# Designing a minibinder for the TusC homolog of Haemophilus influenzae

How can a small protein grip a surface that is partly oily and partly charged? This site on the Haemophilus influenzae TusC homolog combines an alanine-rich helix and several phenylalanines with acidic and basic side chains. Covering nonpolar surface is generally favorable, but polar groups that lose their water need new partners.

Target sequence: MKIAFLFRTSPHGTSISREGLDAILAATAFCEPNDIGIFFIDDGVLNLIDNQQPEIIQQKDFIRTFKLLDLYDVEQRFICTASLQKFKLDNRELILSCEKIDRSLLLEKLNQAGKLFTF

Starting 76-residue minibinder: GREEVLSLLKELAEILGIDPEKAEKIVDRLEKASPTAFTMMAYFLLGMKKGVTQEQLADVKDDPEKVLEFARKAAQ

Folding the sequences together gives this model.
Amino acid sequence: MKIAFLFRTSPHGTSISREGLDAILAATAFCEPNDIGIFFIDDGVLNLIDNQQPEIIQQKDFIRTFKLLDLYDVEQRFICTASLQKFKLDNRELILSCEKIDRSLLLEKLNQAGKLFTF
Amino acid sequence: GREEVLSLLKELAEILGIDPEKAEKIVDRLEKASPTAFTMMAYFLLGMKKGVTQEQLADVKDDPEKVLEFARKAAQ
């Protein structure tokens, strides 16, 4: 994989996750979808959980969510198992399906990427 | 706005040898067409095309004209 996008911070109270989604969608204009990998670790796993504040989230989730990545054929998506367990989310349905992998394997895949962008 | 960011991205694309028509696709995929969004896209494009690091752009962060000048030097 040529480009990795790593999400490691919570979406709450910042625009960083939205900027990361912008970057991924822009990358689909320059790269084959198979060259792109998306990674969620630590607090970043919260980006894939339905928000419990539906009024605000309904406006954002309806218009612009990580679910859009299915439309752009970005299929290499990974999420840290230990990070999900830390938040007791290991059985929770994610808004975007991801391969659940160990932290060590996730970091190994990131190290093999040609370019890494973190959020 | 959108028109300003689009113009900046088209100029950046020309500097980097990228089809300027891709600038419109990029702007349409941004949540907000802002100077911050332009800087993020410039970091992405310069990182991809020229291996520029985030530290190398730190001094020009939210100044679109300085970002373009940096890109011209990197393209030489």

All structures and outcomes here are computed, with no experiment behind them. Each design mutates the binder and is compared with the best design so far.

## Design 1: Ile18 to Val, Arg29 to His

Imagine the starting binder with Ile18 to Val and Arg29 to His. How would its affinity compare?

Prediction: Lower, so the starting design stays.

Originally, Ile18 rests against target Phe30, while Arg29 hydrogen-bonds to target Thr28 and lies against Ala29 and Tyr72. The shorter replacements may not reach these partners, but the mutant cannot be placed reliably.

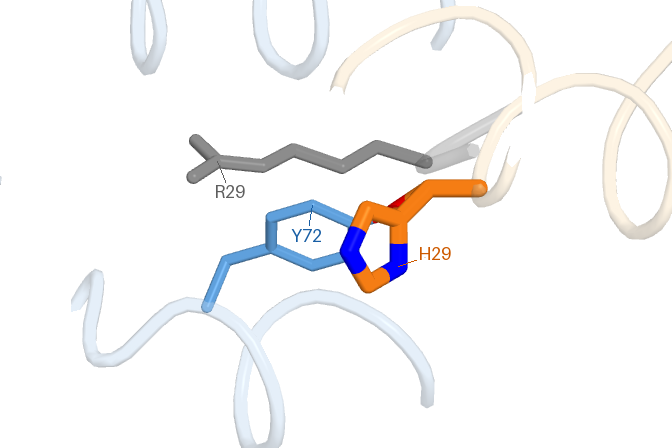
Arg29 to His near target Tyr72, with the old binder overlaid on the new pose (old side chain gray, new orange, target blue). The close-ups each come from a single predicted structure, whose polar contacts are dashed; the text goes by what most predictions agree on, which may be fewer bonds.

## Design 2: Ile18 to Phe, Glu31 to Arg

How would Ile18 to Phe and Glu31 to Arg change the interaction?

Prediction: They would probably weaken it, and neither is kept.

Glu31 forms a salt bridge with target Arg18, which an arginine could repel. Phenylalanine also adds bulk where Ile18 meets target Phe30. Either could matter, as the new binding position is uncertain.

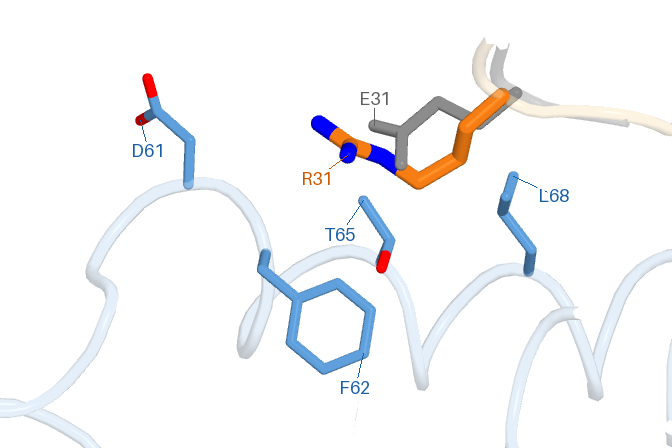
Glu31 to Arg near target Asp61, Phe62, Thr65 and Leu68, with the old binder overlaid on the new pose.

## Design 3: Met48 to Ile

Does Met48 to Ile favor binding or disfavor it?

Prediction: It strongly favors it, giving a new best design so far.

In the binder's third helix, Met48 contacts target Ile3 and Lys115. Isoleucine keeps both and adds target Phe117, although binder Ile26 loses target Phe30. A compact, branched side chain may fit against these strands with less flexibility to give up.

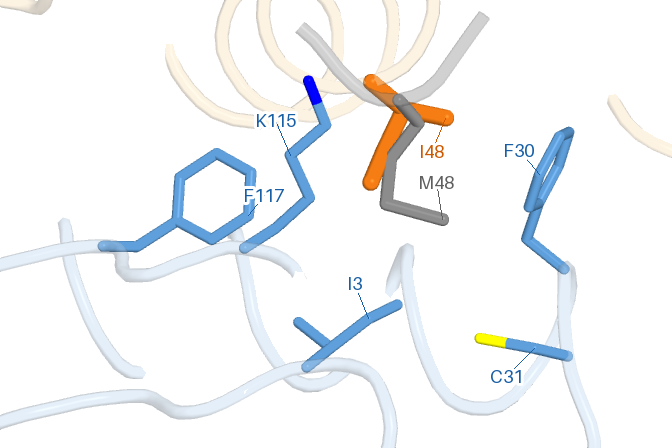
Met48 to Ile among target Ile3, Phe30, Cys31, Lys115 and Phe117.

## Design 4: Gln54 to Ser

In what direction, if any, would Gln54 to Ser move binding?

Prediction: Sharply downward, so Gln54 stays.

This fourth-helix glutamine only grazes target Glu19, Thr118 and Phe119, yet the serine version has no dependable placement. Such light contacts do not explain so large a loss.

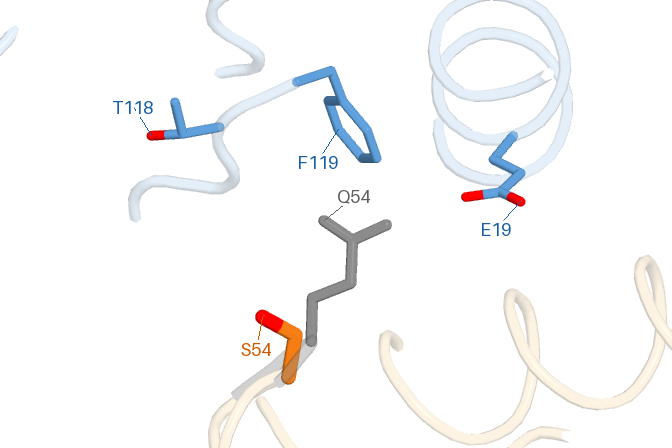
Gln54 to Ser near target Glu19, Thr118 and Phe119.

## Design 5: Ile26 to Met, Ala37 to Leu

Do Ile26 to Met and Ala37 to Leu reduce affinity?

Prediction: Yes, it seems to fall greatly, and the pair is dropped.

Ile26, in the second helix, covers target Ala26 and Ala29. Ala37, in the third, just brushes target Asp22. A bulky leucine might crowd that charged group, but the modelled complex is uncertain and neither mutation is tested alone.

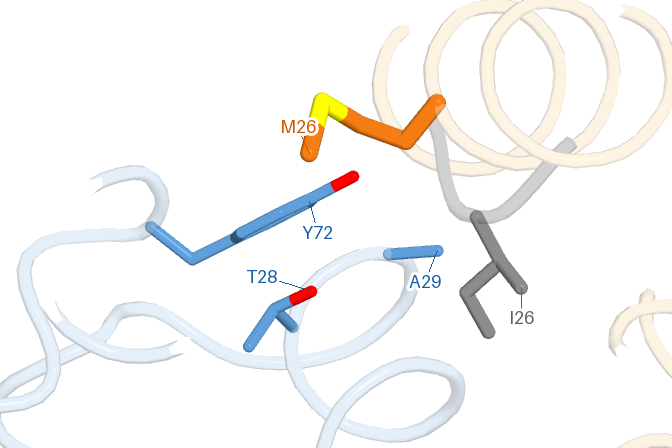
Ile26 to Met near target Thr28, Ala29 and Tyr72, with the old binder overlaid on the new pose.

## Design 6: Arg29 to Tyr, Phe44 to Leu, Lys61 to His

Tighter or looser binding after Arg29 to Tyr, Phe44 to Leu and Lys61 to His?

Prediction: Much looser, and none is carried forward.

Phe44 sits among target Ile3, Phe5, Ala26, Ala27, Phe30 and Phe117, a nonpolar pocket that leucine may underfill. The other mutations put at risk Arg29's hydrogen bonds to target Thr28 and Lys61's salt bridge with target Glu19. No trustworthy arrangement emerges to distinguish these possibilities.

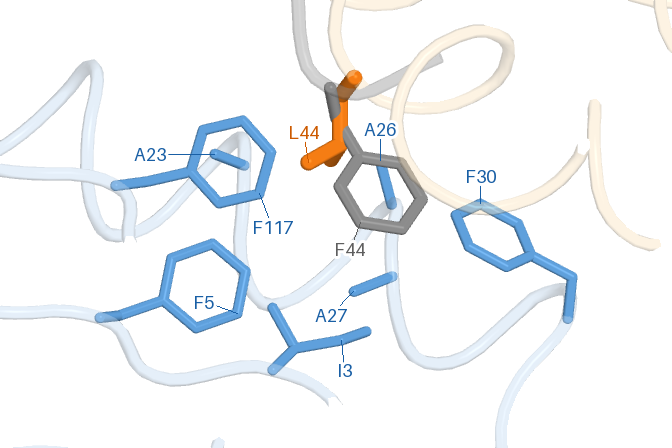
Phe44 to Leu among target Ile3, Phe5, Ala23, Ala26, Ala27, Phe30 and Phe117.

## Design 7: Ile26 to Val, Phe44 to Val, Gly47 to Lys

Imagine the best design so far with Ile26 to Val, Phe44 to Val and Gly47 to Lys. How would its affinity compare?

Prediction: Far lower, so all three are discarded.

The valines offer less surface to target Ala26 and Ala29 and to the pocket around binder Phe44. Gly47 lightly touches target Lys115 and Phe117, where lysine could bring crowding and charge repulsion. These are inferences, since the binder's placement is unresolved.

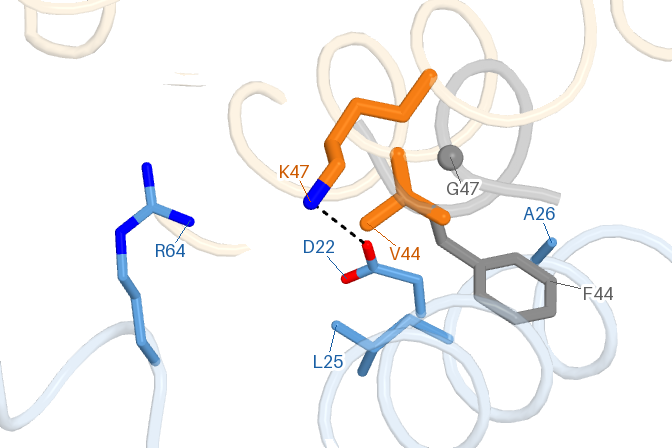
Phe44 to Val and Gly47 to Lys with target Asp22, Leu25, Ala26 and Arg64, the old binder overlaid on the new pose.

## Design 8: Lys32 to Glu, Met41 to Ala

How would Lys32 to Glu and Met41 to Ala change the interaction?

Prediction: They would strengthen it greatly, and both join Ile48 in the best design so far.

Loop residue Lys32 has no steady partner, whereas glutamate just reaches target Arg18 and may complement its charge. In the third helix, alanine keeps only a trace of Met41's contact with target Ala26. Binder Leu30 gains contact with target Asp22, so removing bulk may let the surfaces settle together. Neither mutation can be credited separately.

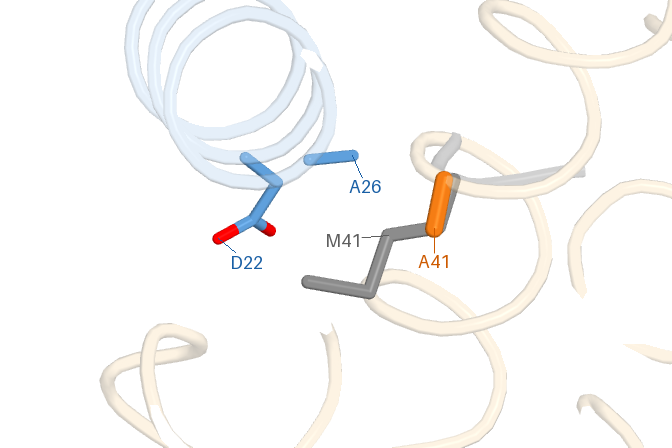
Met41 to Ala beside target Asp22 and Ala26.

## Design 9: Tyr43 to Ser, Lys61 to Arg

Do Tyr43 to Ser and Lys61 to Arg favor binding or disfavor it?

Prediction: Neither, it seems, so the best design so far stands.

Tyr43 lies against target Phe117 and Phe119, while serine only skims Phe117. Arginine preserves the salt bridge to target Glu19. Meanwhile, binder Ile48 trades target Ile3 and Lys115 for Phe30, and binder Gln54 gains target Phe117, perhaps offsetting the missing ring.

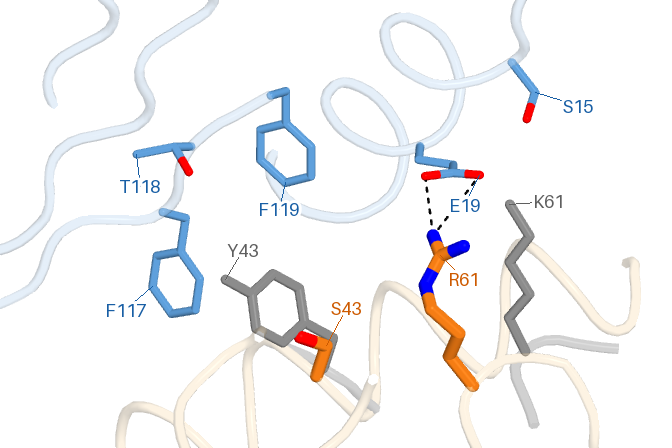
Tyr43 to Ser and Lys61 to Arg near target Ser15, Glu19, Phe117, Thr118 and Phe119.

## Design 10: Ile18 to Leu, Gln54 to Val

In what direction, if any, would Ile18 to Leu and Gln54 to Val move binding?

Prediction: Downward, and neither is kept.

Leucine still meets target Phe30, but valine loses glutamine's faint contact with target Thr118 and Phe119. Binder Leu30 leaves target Asp22, while binder Glu31 gains target Leu25. Together with Design 4, this suggests that glutamine's length and amide are useful, though leucine may share the responsibility.

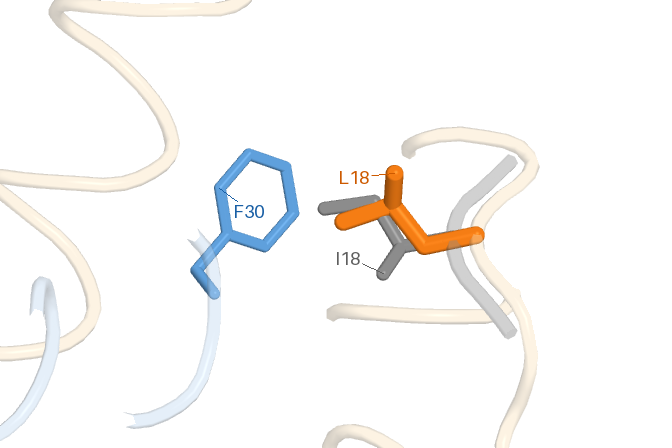
Ile18 to Leu beside target Phe30.

## Design 11: Ile26 to Met, Glu31 to Gln, Tyr43 to Leu

Do Ile26 to Met, Glu31 to Gln and Tyr43 to Leu reduce affinity?

Prediction: No, it seems to increase, and all three enter the best design so far.

By this stage, Glu31 simply rests on target Thr65. Glutamine keeps that contact, adds target Leu21, and hydrogen-bonds to target Asp22 and the backbone of Arg18. Its own backbone also bonds to Asp22. A neutral amide can donate hydrogen bonds, so it plausibly suits this acidic neighbor better than a carboxylate does.

Met26 retains target Ala26 and Ala29 and reaches Phe30, while Leu43 keeps target Phe117 but loses Phe119. Binder Ile48 and Lys49 gain target Phe30, Ile48 leaves target Lys115, and binder Gln54 gains target Phe117. The credit cannot be divided, but Met26's acceptance here casts suspicion on Leu37 in Design 5.

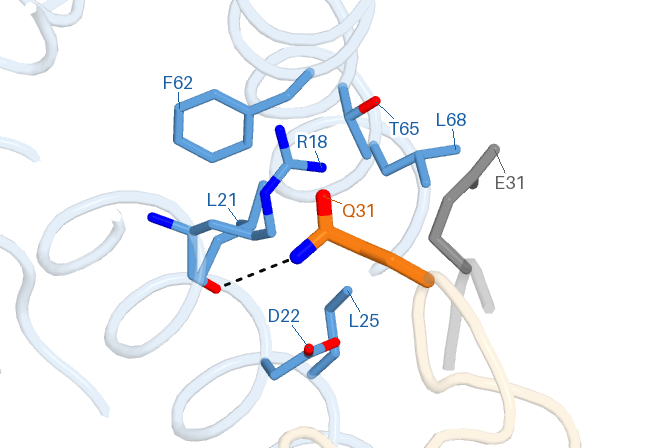
Glu31 to Gln among target Arg18, Leu21, Asp22, Leu25, Phe62, Thr65 and Leu68.

## Design 12: Ile48 to Met

Tighter or looser binding after Ile48 to Met?

Prediction: Looser, so Ile48 stays.

Isoleucine contacts target Phe30 and Phe117, whereas methionine contacts Ile3, Lys115 and Phe117. Binder Gly47 gains a backbone hydrogen bond to target Lys115, but binder Met40, Leu43 and Phe44 lose target Ala23, Phe117 and Cys31, respectively. Since both variants reach Phe117 here, isoleucine's advantage may lie in how it seats the whole helix.

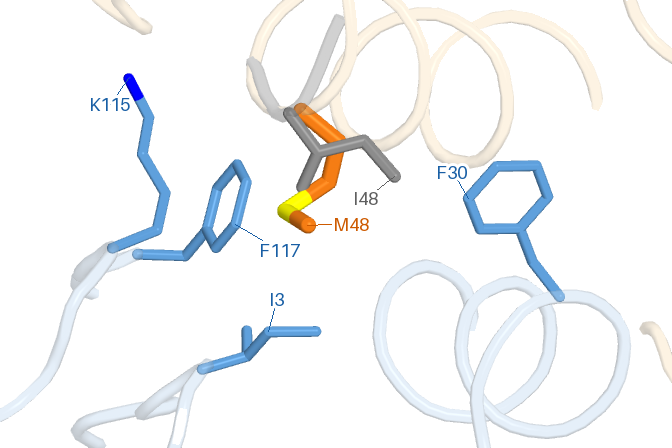
Ile48 to Met among target Ile3, Phe30, Lys115 and Phe117.

## Design 13: Met26 to Ile, Gly51 to Asp

Imagine the best design so far with Met26 to Ile and Gly51 to Asp. How would its affinity compare?

Prediction: Far lower, and both are rejected.

Met26 spans target Ala26, Ala29 and Phe30, and Gly51 sits at the edge of target Lys115. The mutant's contacts are uncertain. Because earlier designs accommodate Ile26, aspartate is the likelier cause, perhaps straining a loop that relies on glycine's flexibility.

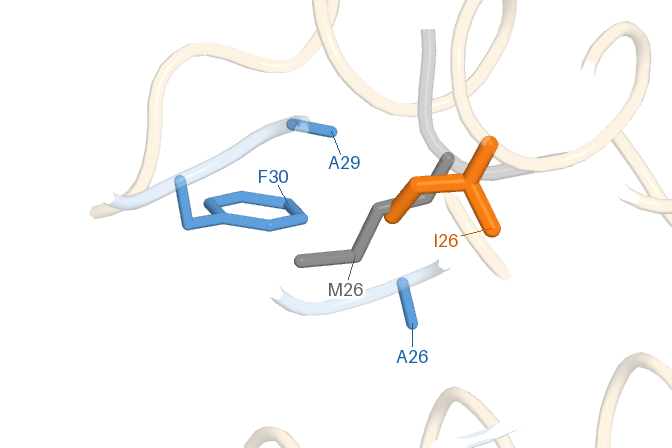
Met26 to Ile beside target Ala26, Ala29 and Phe30.

## Design 14: Arg29 to Ile, Phe44 to Met

How would Arg29 to Ile and Phe44 to Met change the interaction?

Prediction: They would weaken it greatly, and neither is kept.

Isoleucine contacts target Leu25, Ala29 and Tyr72 but loses arginine's hydrogen bonds to target Thr28. Methionine remains in the pocket, gaining target Ala23 while losing Ile3, Phe30 and Cys31. Binder Gln31 also loses part of its hydrogen bonding. New contacts from Gln31 to target Leu68, and from binder Ile48 to target Ala27 and Cys31, apparently do not compensate.

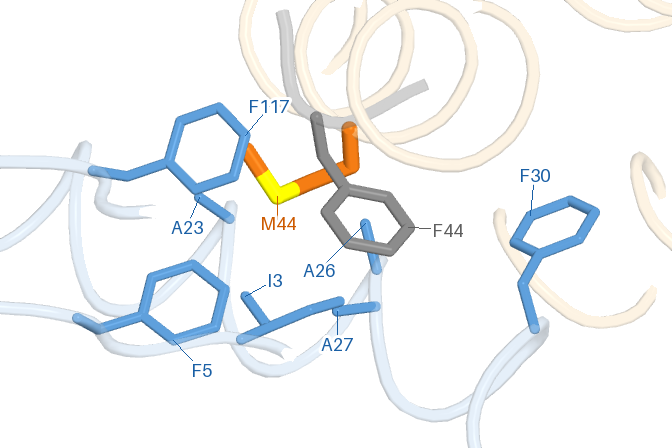
Phe44 to Met among target Ile3, Phe5, Ala23, Ala26, Ala27, Phe30 and Phe117.

## What this target wants from a binder

Design 11 is the overall best, predicted to bind far better than the start. It carries Ile26 to Met, Glu31 to Gln, Lys32 to Glu, Met41 to Ala, Tyr43 to Leu and Met48 to Ile.

Final sequence: GREEVLSLLKELAEILGIDPEKAEKMVDRLQEASPTAFTMAALFLLGIKKGVTQEQLADVKDDPEKVLEFARKAAQ

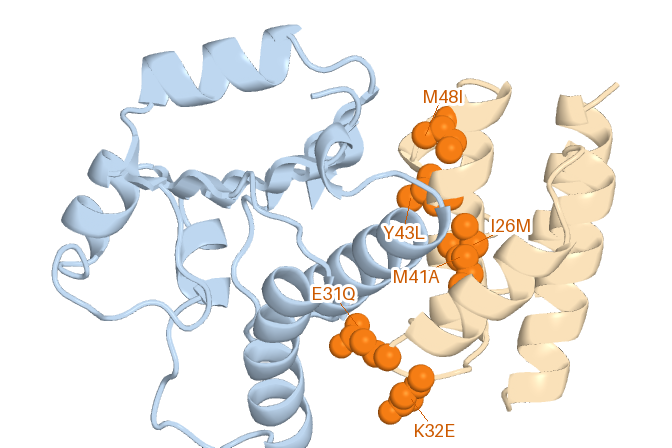
The final complex, with the target pale blue, the binder pale orange and side chains that differ from the start as orange spheres.

The predictions favor a nonpolar center, with binder Phe44 filling the pocket, Ile48 against target Phe30 and Phe117, and binder Ile18, Met26 and Leu45 gathered around that same Phe30. Only Ile48's benefit is isolated by single mutations. A small residue at binder position 41 is favored together with Glu32, and position 43 does not appear to need a ring.

Around this center, they favor matched polar groups: binder Arg29 for target Thr28, Gln31 for target Asp22 and the Arg18 backbone, Gln54 for the backbone of target Thr118, and a positive charge at binder position 61 for target Glu19.

They disfavor shortening Gln54 or restoring Met48. Replacing Ile18, Arg29 or Phe44, or enlarging Ala37, Gly47 or Gly51, also looks risky for the binder, although that evidence comes only from combined mutations.